Designing a minibinder against a 4Fe-4S ferredoxin

The target is a 4Fe-4S ferredoxin: MAYKITDECISCGACETECPNGAISEGETIYVIDPDKCTECVGAADASKCADICPVGACEPDPDRQESKEELQAKYDRLHS

The starting binder is: PSFAEVAASFADVAERLPIPPSKVAKSVEIILRRYPGDEEAREALEEALEEFRENPGEETKRNLIRALRRVAREAEQ

This is the structural model for those sequences.
Amino acid sequence: MAYKITDECISCGACETECPNGAISEGETIYVIDPDKCTECVGAADASKCADICPVGACEPDPDRQESKEELQAKYDRLHS
Amino acid sequence: PSFAEVAASFADVAERLPIPPSKVAKSVEIILRRYPGDEEAREALEEALEEFRENPGEETKRNLIRALRRVAREAEQ
């Protein structure tokens, strides 16, 4: 699944720094993940970097954007081609 | 997550990553607003935050990080 950022975000920007695909940017009140660029870190790391670094745990899988590992790998390959 | 976990986690993040001073201050302010805690520890953190806002630098950042870690320890007790 693509990840999303919940309203628990404290706007520190750490997740943007750690995202290997540049999927995260500052929104009007909290940070926002671009689902077209989020691979759940498939292709770059063993686990989602944004969830690992977030001090409040605001980065969670989005159940409305379920994607297979194969789809996520293909997305990663397209982004880094 | 608990207040202790959030304060400790953010202290680690702020120490490791080059977060701009304005964002460090914003995050600490949000933590203070969302996570009430022991009055003495909160006052110390607020003072460190005010100094950091007035004179952003390595020394004031270290003091802010120390204050965050103190708050985390005391909240666990």
């Amino acid at each position: 699944m693509a990840y999303k950022i919940t309203d628990e975000c404290i706007s520190c920007g750490a997740c943007e720094t750690e995202c290997p695909n540049g999927a995260i940017s500052e929104g009007e009140t909290i940070y926002v993940i671009d689902p077209d660029k989020c691979t759940e870190c498939v292709g770059a790391a063993d686990a989602s970097k944004c969830a690992d670094i977030c001090p409040v745990g605001a980065c969670e899988p989005d159940p409305d954007r379920q994607e297979s590992k194969e789809e996520l790998q293909a997305k990663y390959d397209r982004l880094h081609s | 997550p608990s207040f202790a976990e959030v304060a400790a986690s953010f202290a680690d993040v702020a120490e490791r990553l080059p977060i701009p001073p304005s964002k460090v201050a914003k995050s600490v302010e949000i933590i203070l607003r969302r996570y009430p805690g022991d009055e003495e520890a909160r006052e110390a953190l607020e003072e460190a935050l005010e100094e950091f806002r007035e004179n952003p630098g390595e020394e004031t950042k270290r003091n802010l990080i120390r204050a965050l870690r103190r708050v985390a320890r005391e909240a666990e007790q």

All structures and outcomes here are computed predictions, not measurements, and real binding may differ.

1. Q: True or false: S to A at position 9, V to W at 13, L to E at 17 and K to A at 26 are predicted to favor binding over the starting design.
A: False; they are predicted to disfavor it strongly. The mutant cannot be placed reliably on the target. Originally, binder S9 rests on target P55, binder K26 on target S11, and binder L17 on target A14 and I53. A charge on that last, nonpolar patch and a bulky ring nearby may both fit poorly.

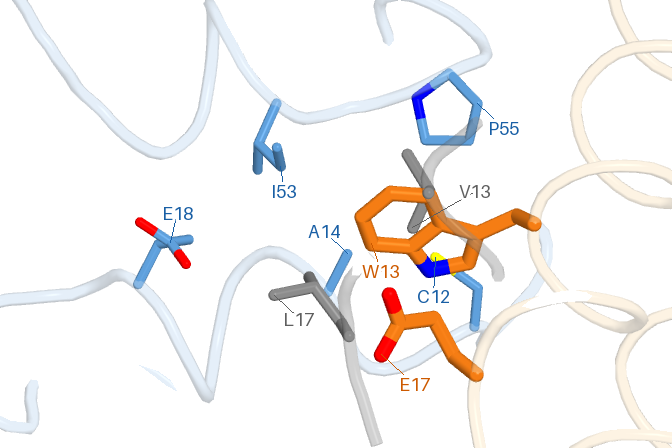
V to W at position 13 and L to E at 17 near target A14, I53 and P55, with old side chains gray, new ones orange and target residues blue. Dashes in these pictures mark polar contacts in a single prediction; the text counts only contacts that most of the models share.

2. Q: How would you characterise the impact on the bound state of S to R at position 22, K to N at 23, K to R at 26 and E to D at 47?
A: It is predicted to be stabilised, and all four replacements carry forward. In binder helix 2, R22 and R26 form salt bridges to target E26, taking over from K23. Binder N23 keeps the hydrogen bond to target Y31 and adds one to the backbone of target C12, while binder R26 bonds to the backbone of target S11. These additions probably help, though no replacement is tested alone. Binder D47, in helix 3, makes no lasting contact.

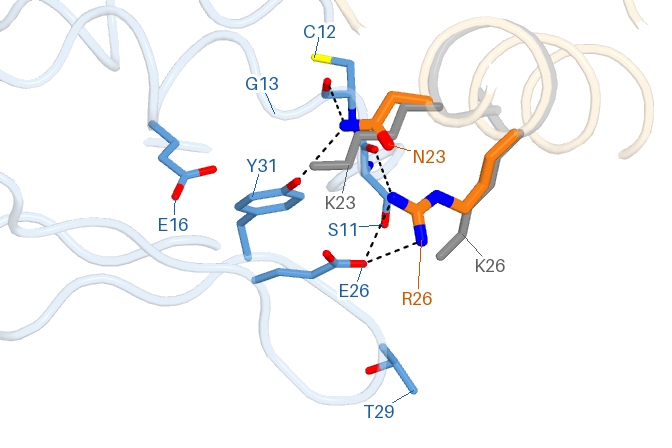
K to N at position 23 and K to R at 26 near target S11, C12, E26 and Y31.

3. Q: How do P to N at position 1, V to A at 13, L to M at 17 and S to Q at 27 alter recognition of the target?
A: Predicted recognition worsens sharply, and no dependable complex emerges. In the best design so far, S27 of helix 2 hydrogen bonds to the target backbone at I10 and C12. Glutamine may be too long for that space, although the other replacements could contribute.

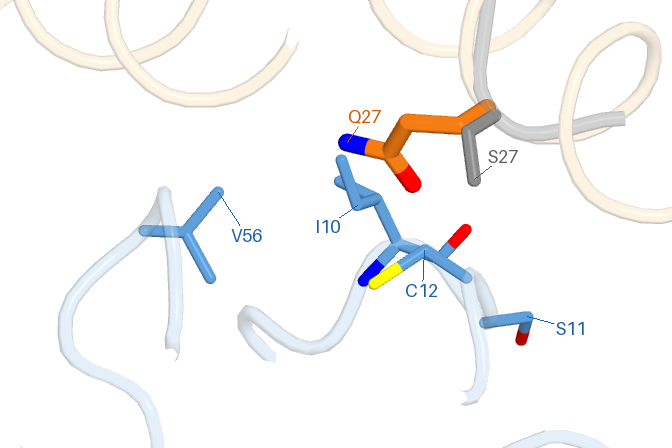
S to Q at position 27, overlaid on the earlier pose, near target I10, S11 and C12.

4. Q: True or false: E to R at position 5, V to T at 6, L to I at 17 and R to I at 26 are expected to favor binding over the best design so far.
A: False; they are expected to disfavor it. Binder T6 and I17 still meet target V56 and I53, respectively. Binder I26, however, loses arginine's bonds to target S11 and E26, plausibly the main cost. Binder N23 also shifts its backbone hydrogen bond from target C12 to S11, and binder I31 leaves target I10.

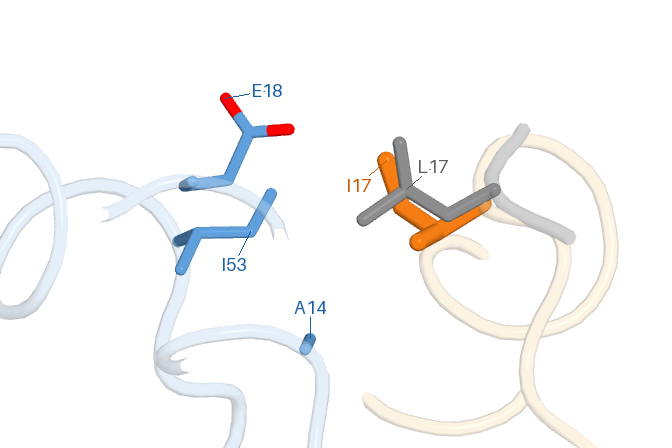
L to I at position 17 near target A14, E18 and I53.

5. Q: What is the impact on the bound state of P to I at position 1 and S to V at 9?
A: The modelled bound state is destabilised. The binder's first residue still lies against target V56, and its position 9, in helix 1, against target P55. The contacts do not explain the decline.

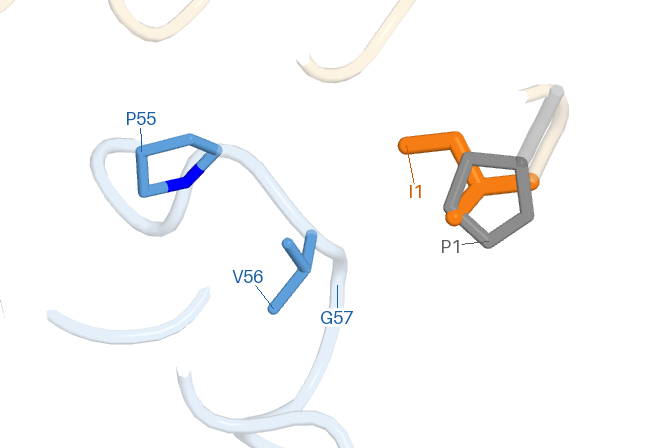
P to I at position 1 near target P55, V56 and G57.

6. Q: How do I to L at position 30 and R to Y at 34, both in helix 2, alter recognition?
A: Recognition is predicted to worsen. Binder L30 still covers target I10, but binder Y34 loses arginine's hydrogen bond to the backbone of target E8. The salt bridge from binder R26 to target E26 also disappears. These polar losses may account for the result.

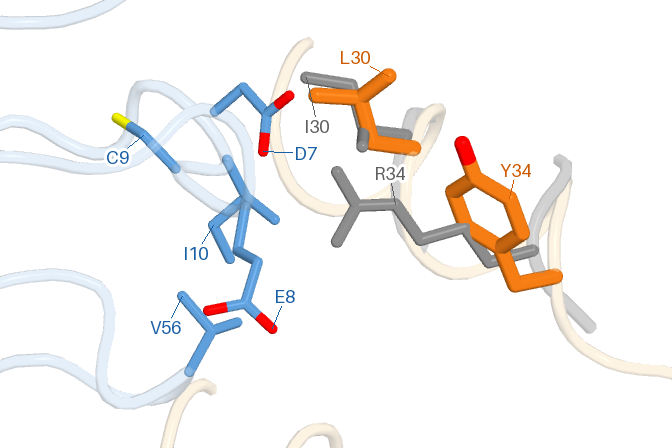
R to Y at position 34 and I to L at 30 near target D7, E8 and I10.

7. Q: True or false: relative to the best design so far, P to Q at position 1 is predicted to favor binding.
A: False; predicted binding is about the same, and proline stays. Glutamine keeps the contact with target V56 and adds a hydrogen bond to the backbone of target G57. At a chain end, such a bond may do little more than replace one with water.

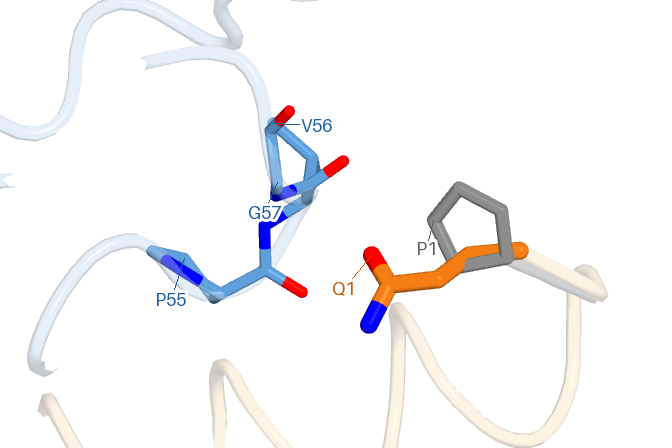
P to Q at position 1 near target V56 and G57.

8. Q: How would you characterise the bound state after R to I at position 16, L to K at 17, I to Q at 19 and R to Y at 34?
A: It is predicted to be greatly destabilised, with no trustworthy placement of the binder. Beforehand, binder loop residues L17 and I19 sit against target I53 and C12, respectively. Polar side chains probably suit these hydrophobic partners poorly, and the arginine that bonds to target E8 is gone too.

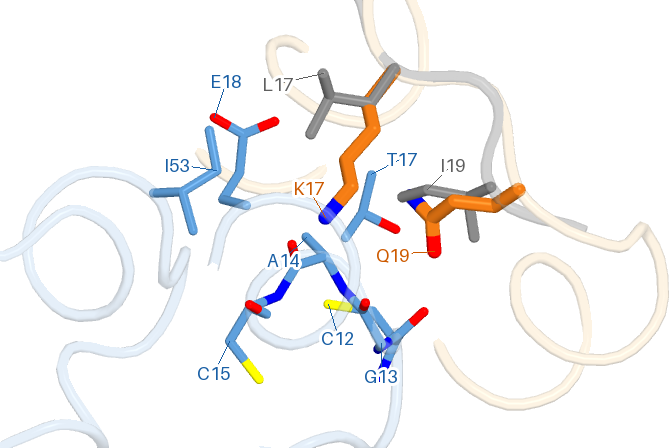
L to K at position 17 and I to Q at 19, overlaid on the earlier pose, near target C12, A14 and I53.

9. Q: How do S to K at position 9 and I to L at 19 change the way the binder recognises the target?
A: Predicted recognition improves, and both replacements are kept. Where serine meets only target P55, binder K9 lies along target I53, C54 and P55 and hydrogen bonds to the backbone of D52. Its positive charge may also suit that acidic neighbour. Binder position 19 moves its contact from target C12 to A14. Either replacement, or both, could supply the gain.

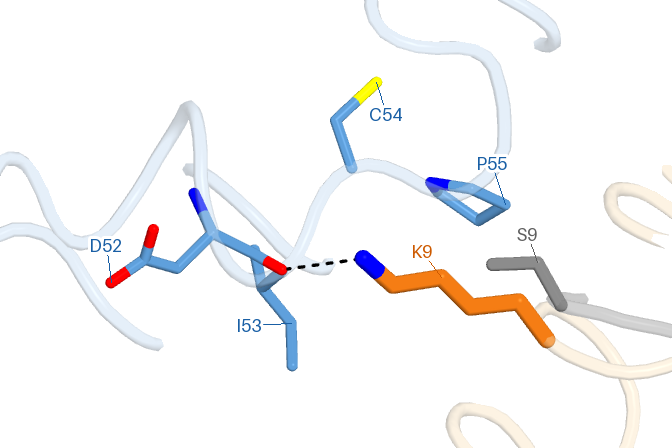
S to K at position 9 near target D52, I53, C54 and P55.

10. Q: True or false: L to I at position 17, in the loop after helix 1, is expected to favor binding over the best design so far.
A: False; expected binding hardly changes, so leucine remains. Isoleucine keeps target I53 and trades target A14 for T17 and E18, while binder L19 picks up target C12. The two similar hydrophobic side chains seem to serve equally well.

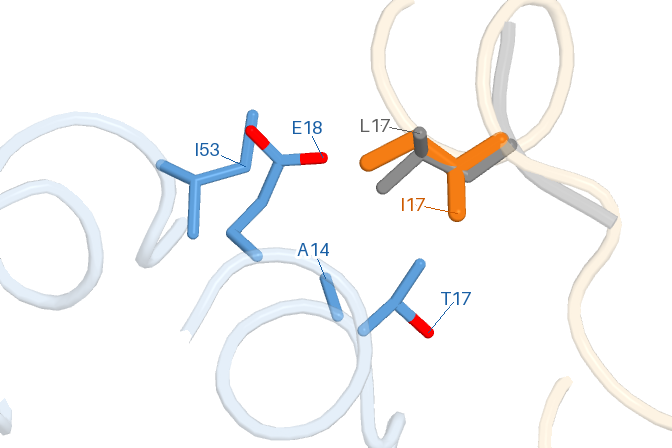
L to I at position 17 near target A14, T17, E18 and I53.

11. Q: What happens to the bound state with K to D at position 9, F to K at 10, L to Y at 19 and I to L at 31?
A: It is severely destabilised in the prediction, and the binder's placement becomes uncertain. Binder F10, in helix 1, normally covers target I10, C12 and P55. Lysine would put a charge into that nonpolar patch, while aspartate at binder position 9 could repel target D52. The individual effects cannot be separated.

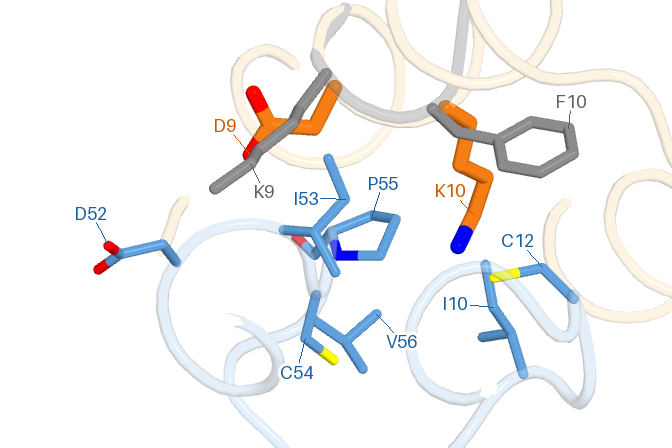
F to K at position 10 and K to D at 9, overlaid on the earlier pose, near target I10, C12, D52 and P55.

12. Q: How does Y to M at position 35, in the loop after helix 2, alter recognition?
A: Recognition is predicted to improve, and this mutant becomes the best design so far. Neither side chain touches the target consistently, so contacts offer no explanation. An effect on the binder's own fold is one possibility.

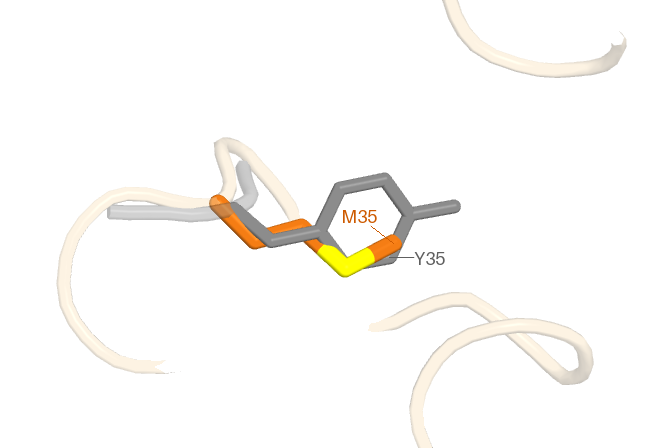
Y to M at position 35, with no target residue near enough to draw.

13. Q: True or false: K to V at position 9, L to I at 19, R to Y at 26 and S to Y at 27 are predicted to favor binding over the best design so far.
A: False; predicted binding is far poorer, and no credible arrangement appears. Valine cannot reproduce lysine's hydrogen bond to target D52, nor tyrosine arginine's salt bridge to target E26. A ring replacing the small binder S27 probably also crowds the target backbone at I10 and C12.

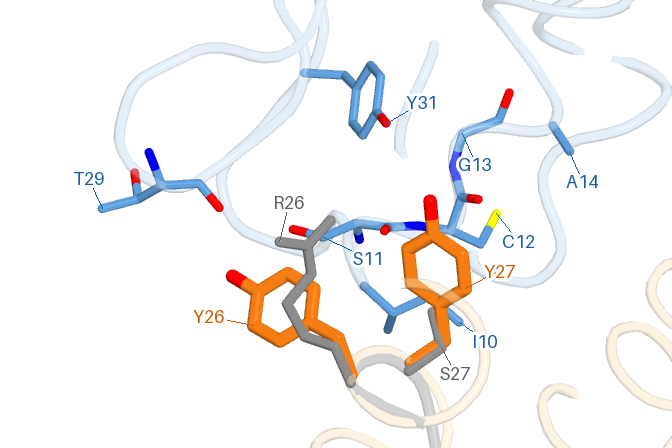
S to Y at position 27 and R to Y at 26, overlaid on the earlier pose, near target I10, S11 and C12.

14. Q: How would you characterise the impact on the bound state of K to F at position 9, V to H at 13, N to L at 23 and R to K at 26?
A: The computed bound state is strongly destabilised, leaving the new contacts unknown. Leucine cannot make the side-chain hydrogen bonds that binder N23 offers target C12 and Y31, and phenylalanine cannot make lysine's to target D52. Histidine also brings polarity where binder V13 meets target I53. Any of the replacements may contribute.

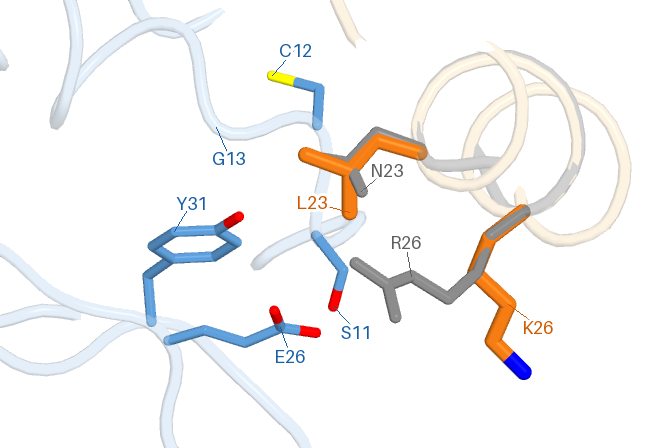
N to L at position 23 and R to K at 26, overlaid on the earlier pose, near target C12, E26 and Y31.

15. Q: How do P to L at position 1, F to S at 10, R to D at 26 and I to V at 30 alter recognition?
A: Modelled recognition worsens greatly, with no well-defined complex. Serine is probably too small to replace binder F10 across target I10, C12 and P55. Aspartate at binder position 26 also sets a like charge where arginine pairs with target E26.

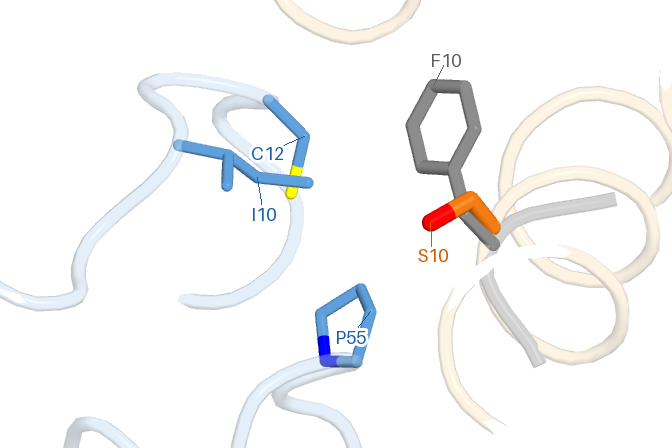
F to S at position 10 near target I10, C12 and P55.

16. Q: True or false: relative to the best design so far, K to I at position 9 and E to V at 59 are expected to favor binding.
A: False; they are expected to disfavor it. Binder I9 retains target P55 but gives up lysine's contacts with target D52, I53 and C54. That loss is a likely cause, though binder position 59, in helix 4 and without a stable target contact, could act indirectly.

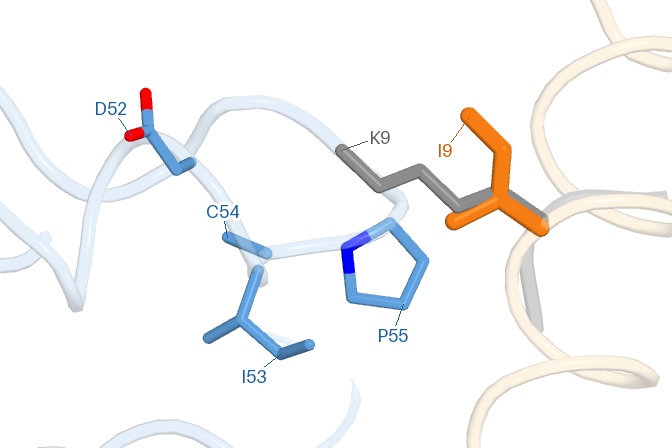
K to I at position 9 near target D52, I53, C54 and P55.

17. Q: How does the bound state respond to R to K at position 26, S to D at 27, I to F at 31 and R to E at 34?
A: It is predicted to be heavily destabilised, and the mutant has no reliable docking position. In the best design so far, R34 forms a salt bridge with target E8, which glutamate would likely repel. Aspartate may fit badly against the target backbone at I10 and C12, and phenylalanine adds bulk where binder I31 meets target I10.

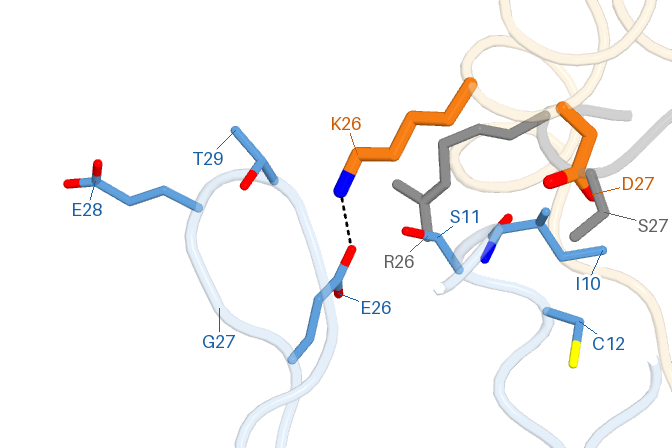
R to K at position 26 and S to D at 27 near target I10, S11, C12 and E26.

18. Q: How do P to V at position 1 and K to Y at 9 alter recognition?
A: Predicted recognition worsens greatly. Yet valine still touches target V56, and tyrosine keeps both the hydrogen bond to target D52 and the packing along target I53, C54 and P55. The contacts leave the drop unexplained; losing lysine's charge or proline's rigidity might matter.

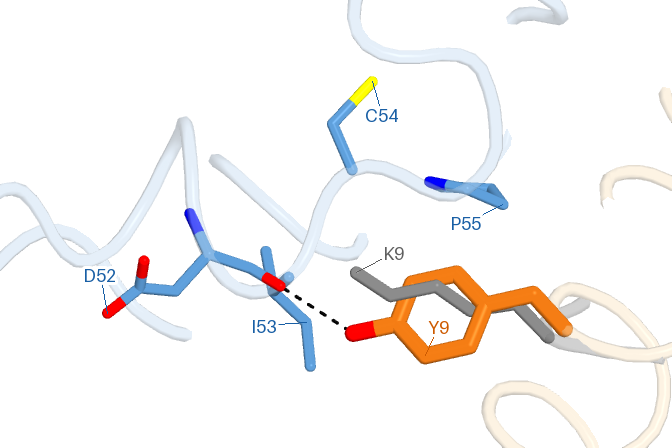
K to Y at position 9 near target D52, I53, C54 and P55.

The best design overall is mutant 12, which includes the replacements from mutants 2 and 9. It is predicted to bind far better than the starting design, with a confidently modelled interface.

Its sequence is: PSFAEVAAKFADVAERLPLPPRNVARSVEIILRRMPGDEEAREALEDALEEFRENPGEETKRNLIRALRRVAREAEQ

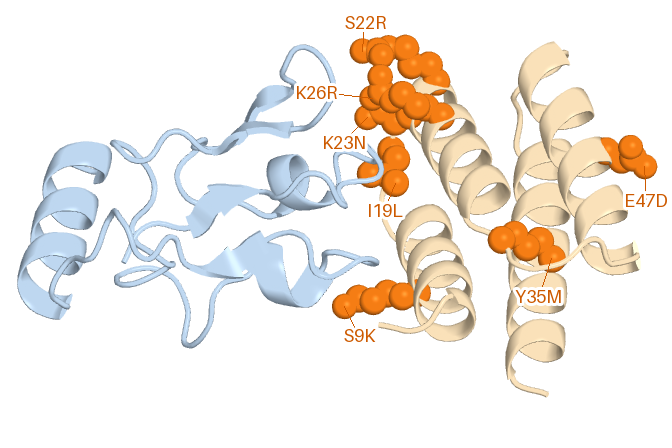
The final complex, with the target pale blue, the binder pale orange and side chains that differ from the start as orange spheres.

The predictions favor a hydrophobic centre: binder F10 over target I10, C12 and P55, with binder I30 and I31 also on target I10. Around it, binder P1 and V6 meet target V56, while aliphatic side chains at binder positions 13, 17 and 19 cover target A14 and I53. The binder tolerates glutamine at 1 and isoleucine at 17.

They also favor hydrogen bonds to the target backbone from a small serine at binder position 27 and an asparagine at 23. Long, positive side chains suit the acidic edges: binder R22 and R26 at target E26, binder R34 at target E8, and binder K9 beside target D52. Methionine is preferred to tyrosine at binder position 35, for unclear reasons.

The predictions argue against charged or polar residues at binder positions 10, 17 and 19, larger residues at 27, and neutral or acidic replacements at 9, 26 and 34. These cautions come from mutants with several replacements each, so the share of any one position remains an inference.